The target, a minor tail protein: MTEYAGLYTPVNFVDPPTPSGLPEDLTPVGYITHDERGFITGSMFCQPRCVESNAMGRLYLRHDNYSASKALWYVQGGALVARPMLPYTLRENVLVGVPQGATLRIEGVEYTADGTDIELSFSHSGTFIVEVDPFPYQAFEVEVEYEAPTQS

The starting design, a 69-residue minibinder: QIKQRSQFLLEKEGILFNLIFDEDHNLESVFWEPKDPKLIYTNEEIEKIIKELAEEEKEFLIKKEEEEQ

Predicted complex (target, then binder):
């Protein structure tokens, strides 16, 4: 039994000019969509003549590896490039080597790195997961065990 | 030239799909992205899912058109 799990919508598109009828123009091919930084925003499979209308303002790159993971790849100079690993250091509760502009997420709250060492403090003792996305370097997670100061 | 198409926004196997069908109910394009940015797929895996979804949603469109007659 098919359960309809999505949203159906009639939509209207402005078609591109009709191609010359060459078979290559009618065969769907794979594309990567990305933003101005080269961060991959998705993938698309369509006839080349439809790509501009279906991209809906996104940048795109035709590529044989159109399922490339945004975790491992990004777009630079019209090419698919591997995201390098960030050479960071975690010293107890201090993250070192995180570049300015990197996104951190801690307990669902997002922060932006300023390029300096990041001291991680919490209101209570425990084990905390710090998610870091230092695009174009690969995202990573660190586990921080924190012992809050004892009052006496 | 404005043409009416049909759009389906679906989720399958942790991937969000946007399928576009033309006026004749043929799949014209599909856009997708995984919900988990760490999820990795091959082209073969994605093509299999797209084929399955396209067949299901084309059947829906044909049935819907018949009910509107």
């Amino acid at each position: 039994m098919t359960e309809y799990a999505g949203l159906y919508t009639p939509v209207n598109f402005v078609d591109p000019p009709t191609p010359s009828g060459l078979p290559e123009d009618l065969t769907p091919v794979g594309y990567i969509t990305h933003d101005e930084r080269g961060f991959i925003t998705g993938s698309m499979f369509c006839q080349p003549r439809c790509v501009e209308s279906n991209a809906m303002g996104r940048l795109y790159l035709r590529h044989d590896n159109y399922s490339a993971s945004k975790a491992l790849w990004y777009v630079q100079g019209g090419a698919l490039v591997a995201r390098p690993m960030l050479p960071y250091t975690l010293r107890e509760n201090v993250l070192v080597g995180v570049p300015q502009g990197a996104t951190l997420r801690i307990e669902g709250v997002e922060y932006t790195a300023d390029g300096t060492d990041i001291e991680l403090s919490f209101s209570h003792s425990g084990t905390f997961i710090v998610e870091v996305d230092p695009f174009p370097y690969q995202a990573f997670e660190v586990e921080v065990e924190y012992e809050a100061p004892t009052q006496s | 030239q404005i043409k009416q198409r049909s759009q389906f926004l679906l989720e399958k196997e942790g991937i969000l799909f946007n399928l576009i069908f033309d006026e004749d109910h043929n799949l014209e394009s599909v856009f997708w992205e995984p919900k988990d940015p760490k999820l990795i797929y091959t082209n073969e895996e994605i093509e299999k899912i797209i084929k399955e979804l396209a067949e299901e949603e084309k059947e829906f469109l044909i049935k819907k058109e018949e009910e509107e007659q």

The site centered on a target strand running from Thr41 to Cys46, which paired with the binder's third strand. Around it lay target Cys50, Asn54 and Arg58 and a loop from Asp64 to Leu72, while the target's N-terminal loop, Tyr4 to Asp15, ran beside the binder's opening residues and first strand. All structures and binding effects described here were computed, and none was measured.

The first design changed binder asparagine 43 to methionine and leucine 61 to tyrosine, and its predicted affinity was far lower. Both sat in the binder's helix, where Asn43 had hydrogen-bonded to target Asp64 and Ser67, and Leu61 had rested against target Tyr8. Methionine cannot replace an amide's hydrogen bonds, but the variant could not be placed reliably, and neither change could be blamed alone.

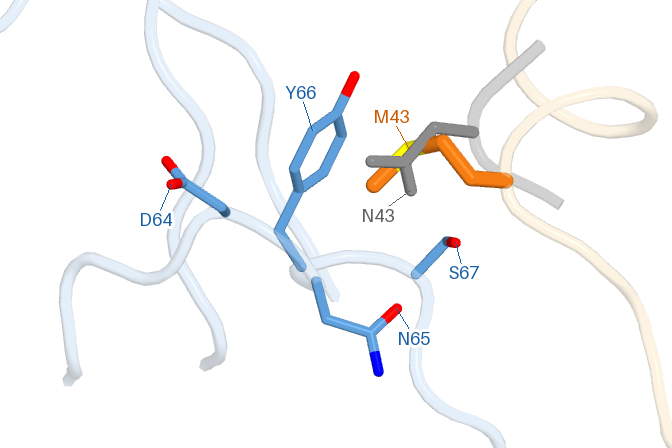
Asparagine 43 to methionine, with the old side chain gray, the new one orange, and target Asp64, Asn65, Tyr66 and Ser67 blue. Here and below, any dashes link polar atoms that lie close in one sampled model; the text follows the consensus of the predictions, so the two can differ.

Changing glutamine 7 to histidine in the binder's first strand was predicted to destabilize the complex. Gln7 had paired its backbone with target Thr9 and leaned on target Val11. A rigid ring may have fitted there less well than a flexible chain, though no dependable structure emerged to show it.

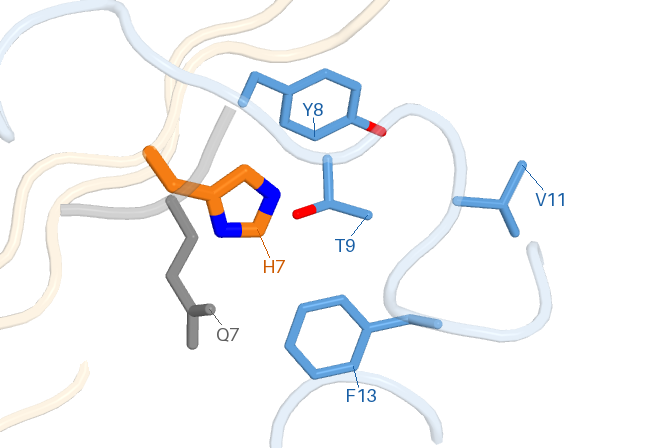
Glutamine 7 to histidine, beside target Tyr8, Thr9, Val11 and Phe13.

A design combining phenylalanine 8 to histidine with tyrosine 41 to histidine ranked lower than the start. In the first strand, binder Phe8 had nestled against target Tyr4 and Tyr8, while binder Tyr41, in a loop, had bonded through its backbone to target Ser67. A more polar ring may have suited the two tyrosines poorly, but the binding geometry was uncertain and the changes were not separated.

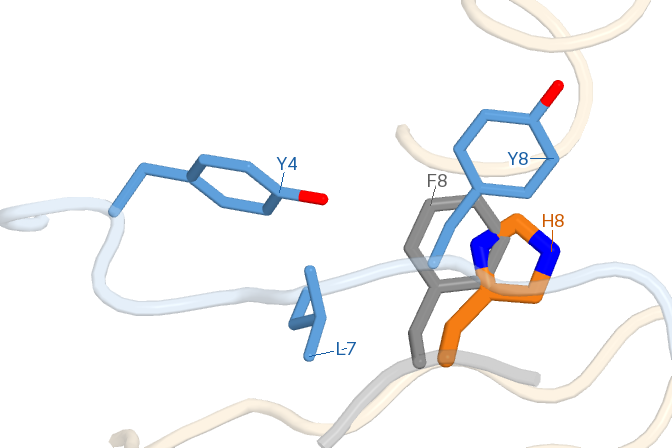
Phenylalanine 8 to histidine, near target Tyr4, Leu7 and Tyr8.

With proline 34 to tyrosine and glutamate 47 to lysine, predicted affinity was higher. In the third strand, binder Pro34 had only grazed target Lys70, whereas Tyr34 hydrogen-bonded to the backbone of target Ser67 and used its own backbone to bond to Lys70. In the helix, Lys47 gave up the glutamate's hydrogen bond to target Tyr66, and elsewhere binder Glu28 left target Cys50. The new bonds to the loop plausibly outweighed these losses, although neither change was tested alone. Both were carried forward in what became the current lead.

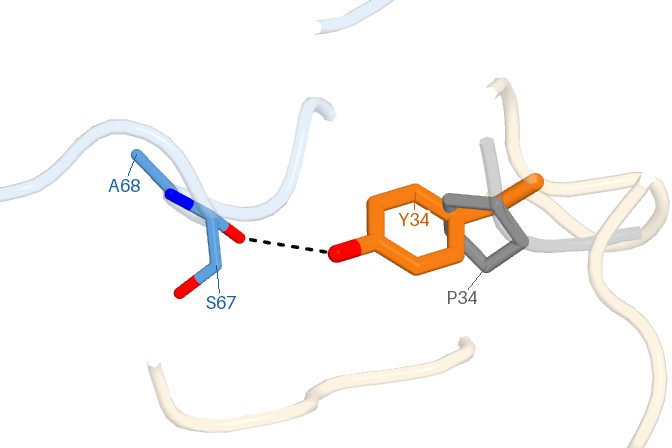
Proline 34 to tyrosine, with target Ser67 and Ala68.

Serine 29 to tryptophan together with valine 30 to methionine was predicted to destabilize the complex greatly. In the third strand, binder Ser29 had touched target Cys46 and hydrogen-bonded to Asn54, and binder Val30 had paired with target Phe45. The larger side chains may have crowded the paired strands, but the modelled placement was too doubtful to confirm this.

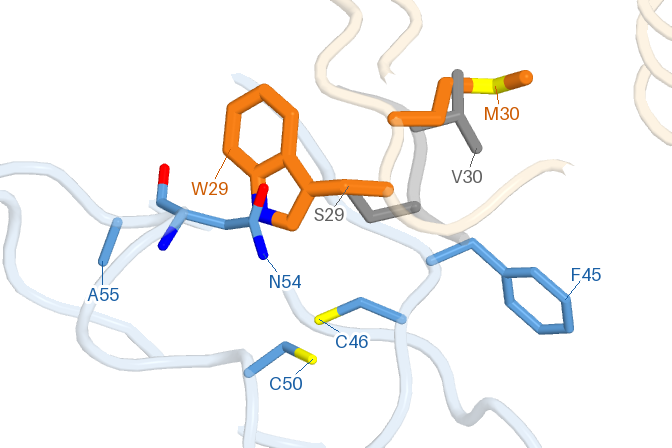
Serine 29 to tryptophan and valine 30 to methionine, overlaid on the earlier design's pose near target Phe45, Cys46, Cys50 and Asn54.

On its own, tryptophan 32 to leucine ranked far lower than the current lead. Binder Trp32, in the third strand, had paired with the backbone of target Ser43 and spread across Ser43, Met44, Phe45 and Tyr66. The variant had no trustworthy binding mode. Leucine is also hydrophobic, but was probably too small to bridge the target's strand and loop.

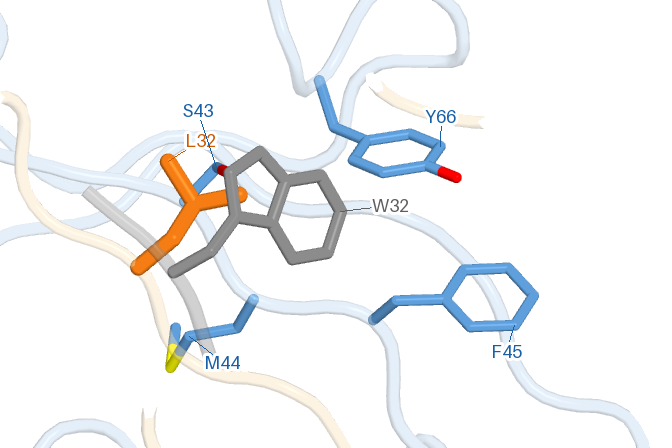
Tryptophan 32 to leucine, among target Ser43, Met44, Phe45 and Tyr66.

Predicted affinity was much lower after changing glutamate 33 to lysine and lysine 47 to phenylalanine. Binder position 33, in the third strand, only brushed target Thr41 and Gly42 with either side chain, while Phe47 reached from the helix to target Phe45. Other contacts were gained too, but binder Lys3 lost its backbone bond to target Phe13 and its salt bridge to Asp15. Reversing a charge near target Arg58 may also have been costly, though the contacts did not settle the cause.

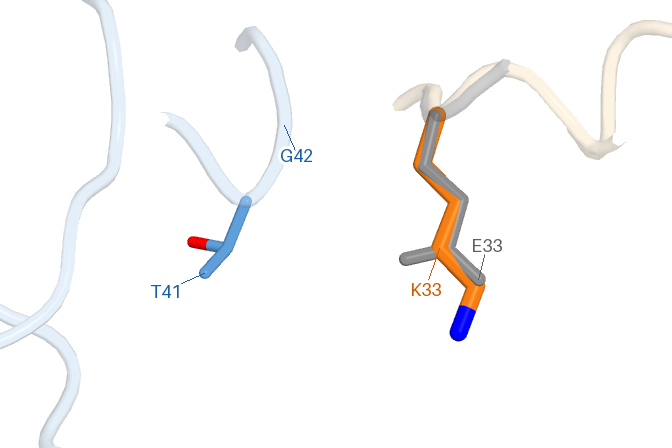
Glutamate 33 to lysine, next to target Thr41 and Gly42.

The design with serine 29 to lysine and phenylalanine 60 to serine ranked far lower. It replaced the serine that bonded to target Asn54 and removed a ring on the binder's helix that had lain against target Tyr8. Either loss could have mattered, and no convincing complex was available to distinguish them.

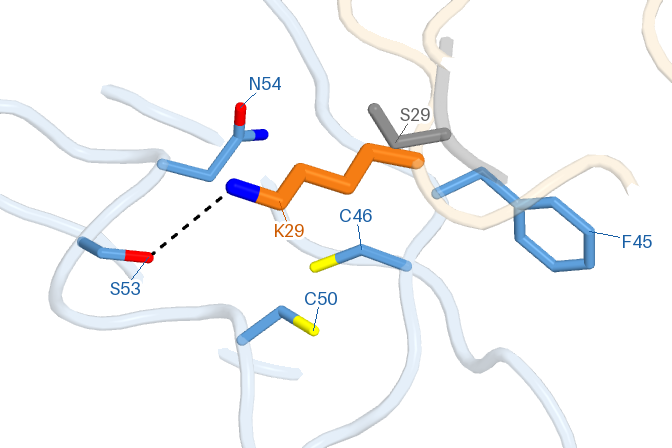
Serine 29 to lysine, with target Phe45, Cys46, Cys50, Ser53 and Asn54.

Changing glutamine 7 to methionine left predicted affinity about the same, and the current lead stayed. Binder Met7 preserved both the backbone bond to target Thr9 and the contact with Val11. Taken with the histidine result, this suggested that a flexible, unbranched shape mattered more here than the amide.

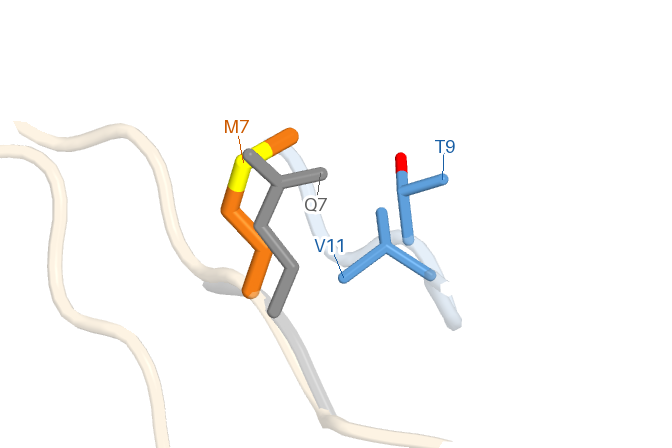
Glutamine 7 to methionine, beside target Thr9 and Val11.

Glutamate 67 to alanine ranked about level with the current lead and was not kept. Near the end of the binder's helix, neither side chain made lasting contact with the target, so there was apparently little to gain or lose.

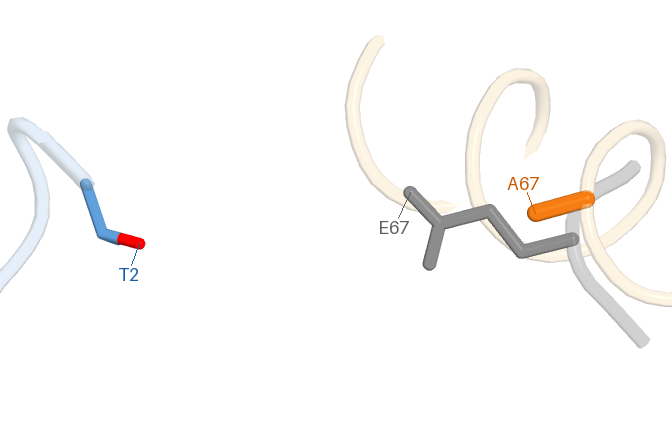
Glutamate 67 to alanine, shown with target Thr2.

The change of phenylalanine 31 to methionine was predicted to stabilize the complex, and this design became the current lead. In the third strand, binder Phe31 had covered target Gly42, Ser43, Met44 and Arg58, whereas Met31 kept Met44 and reached Asn54. Binder Glu28 regained target Cys50 as binder Ser29 slipped off Cys46. The flexible thioether may have followed this surface better than a flat ring, despite touching less of it.

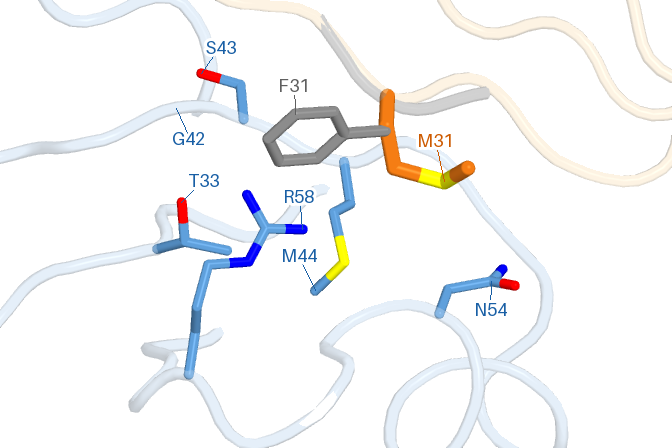
Phenylalanine 31 to methionine, among target Gly42, Ser43, Met44, Asn54 and Arg58.

Pairing tyrosine 41 to lysine with phenylalanine 60 to isoleucine gave higher predicted affinity, and both changes entered the current lead. In the binder's loop, Lys41 retained the backbone bond to target Ser67, while in the helix Ile60 no longer held target Tyr8. The binder's opening residues also lost contacts with target Pro10, Asn12 and Asp15. These contacts did not explain the gain, and neither change could be credited separately.

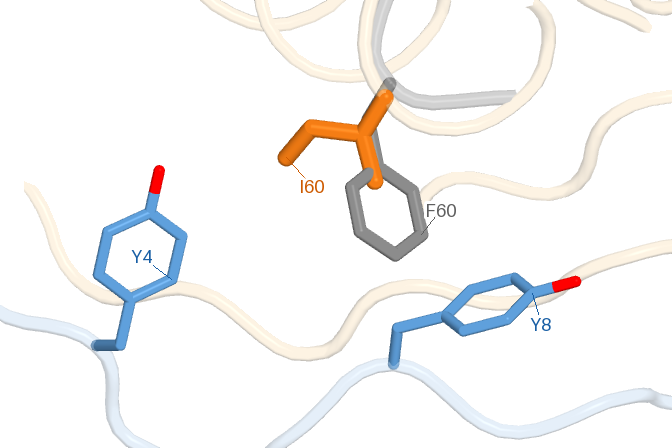
Phenylalanine 60 to isoleucine, near target Tyr4 and Tyr8.

Leucine 10 to phenylalanine with asparagine 43 to leucine was predicted to destabilize the complex severely. In the first strand, binder Phe10 lost the leucine's contact with target Tyr4. Binder Leu43 still met target Tyr66, but the hydrogen bonds to Asp64 and Ser67 vanished. So did the links from binder Lys41 to target Ser67 and from binder Arg5 to target Asp15. Both designs with a hydrophobic residue at 43 thus pointed to a need for the amide, although each included a second change.

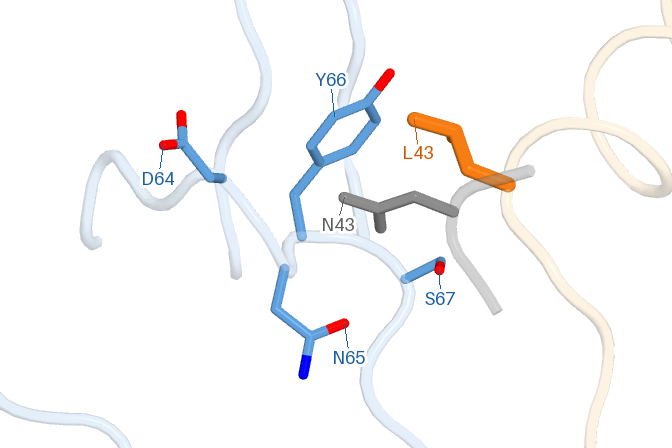
Asparagine 43 to leucine, against target Asp64, Asn65, Tyr66 and Ser67.

A design carrying methionine 31 to tyrosine and tyrosine 34 to glutamate ranked lower. Binder Tyr31 touched a broader patch and hydrogen-bonded to the backbone of target Thr41. Binder Glu34, however, kept only the backbone bond to target Lys70, losing Ser67 and Ser69, and binder Leu39 and Ile40 released target Ser69 and Leu72. A looser hold on the loop, the return of a ring at 31, or both may have been responsible.

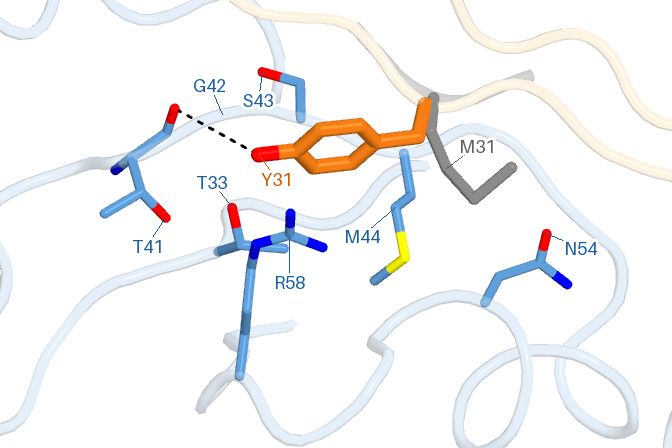
Methionine 31 to tyrosine, with target Thr33, Thr41 to Met44, Asn54 and Arg58.

Predicted affinity was essentially unchanged by serine 6 to phenylalanine, which was not carried forward. In the first strand, binder Ser6 had no consistent partner in the current lead, whereas Phe6 lay against target Tyr8 and Pro10. Binder Ile2 and Lys3 also recovered target Asn12 and Asp15. Extra contact along this part of the target seemed to add little.

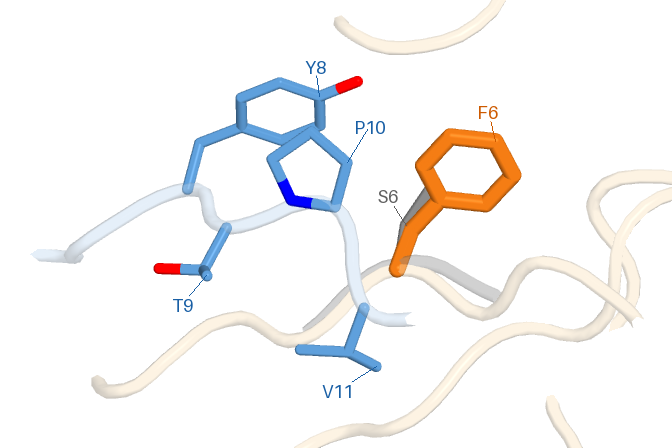
Serine 6 to phenylalanine, beside target Tyr8, Thr9, Pro10 and Val11.

Changing serine 29 to glycine lowered predicted affinity. Binder Gly29 lost the hydrogen bond to target Asn54 and only skimmed the nearby surface. The missing hydroxyl was a likely cause, and glycine's flexibility may also have loosened the third strand.

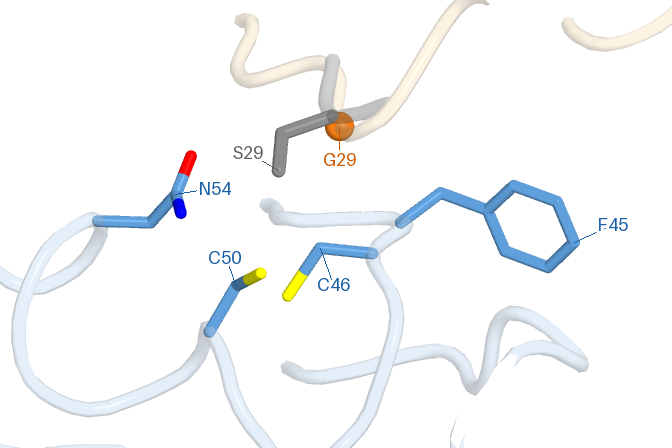
Serine 29 to glycine, near target Phe45, Cys46, Cys50 and Asn54.

The best design overall combined proline 34 to tyrosine, glutamate 47 to lysine, phenylalanine 31 to methionine, tyrosine 41 to lysine and phenylalanine 60 to isoleucine. It ranked far higher than the start, and its interface was modelled with confidence.

Its sequence: QIKQRSQFLLEKEGILFNLIFDEDHNLESVMWEYKDPKLIKTNEEIKKIIKELAEEEKEILIKKEEEEQ

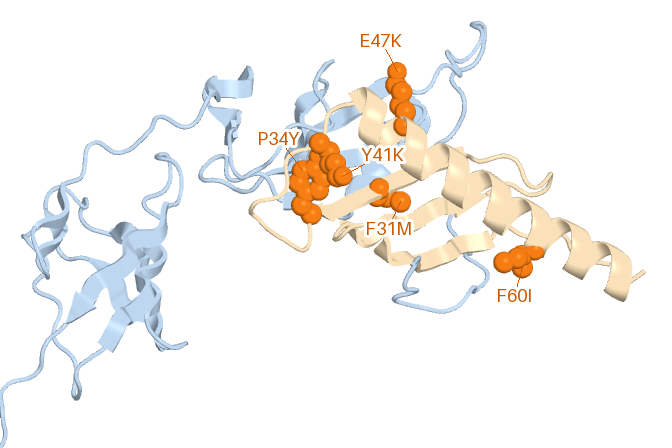
The whole final complex, with the target pale blue, the binder pale orange, and side chains that differ from the start as orange spheres.

The predictions favored a binder that paired its third strand with target Ser43 and Phe45, through Trp32 and Val30, while holding the target loop around Ser67. Along that binder strand, they preferred a small hydrogen-bonding serine at 29, a flexible methionine at 31 and a broad aromatic tryptophan at 32. Paired changes also supported tyrosine at 34 and asparagine at 43 for bonding to the loop, and glutamate at 33, which formed a salt bridge with target Arg58 in the final model. The substitutions to avoid appeared to be glycine or bulky residues at 29, a smaller hydrophobe at 32, a nonpolar residue at 43 and histidine at 7. Additional contacts alone did not ensure higher predicted affinity.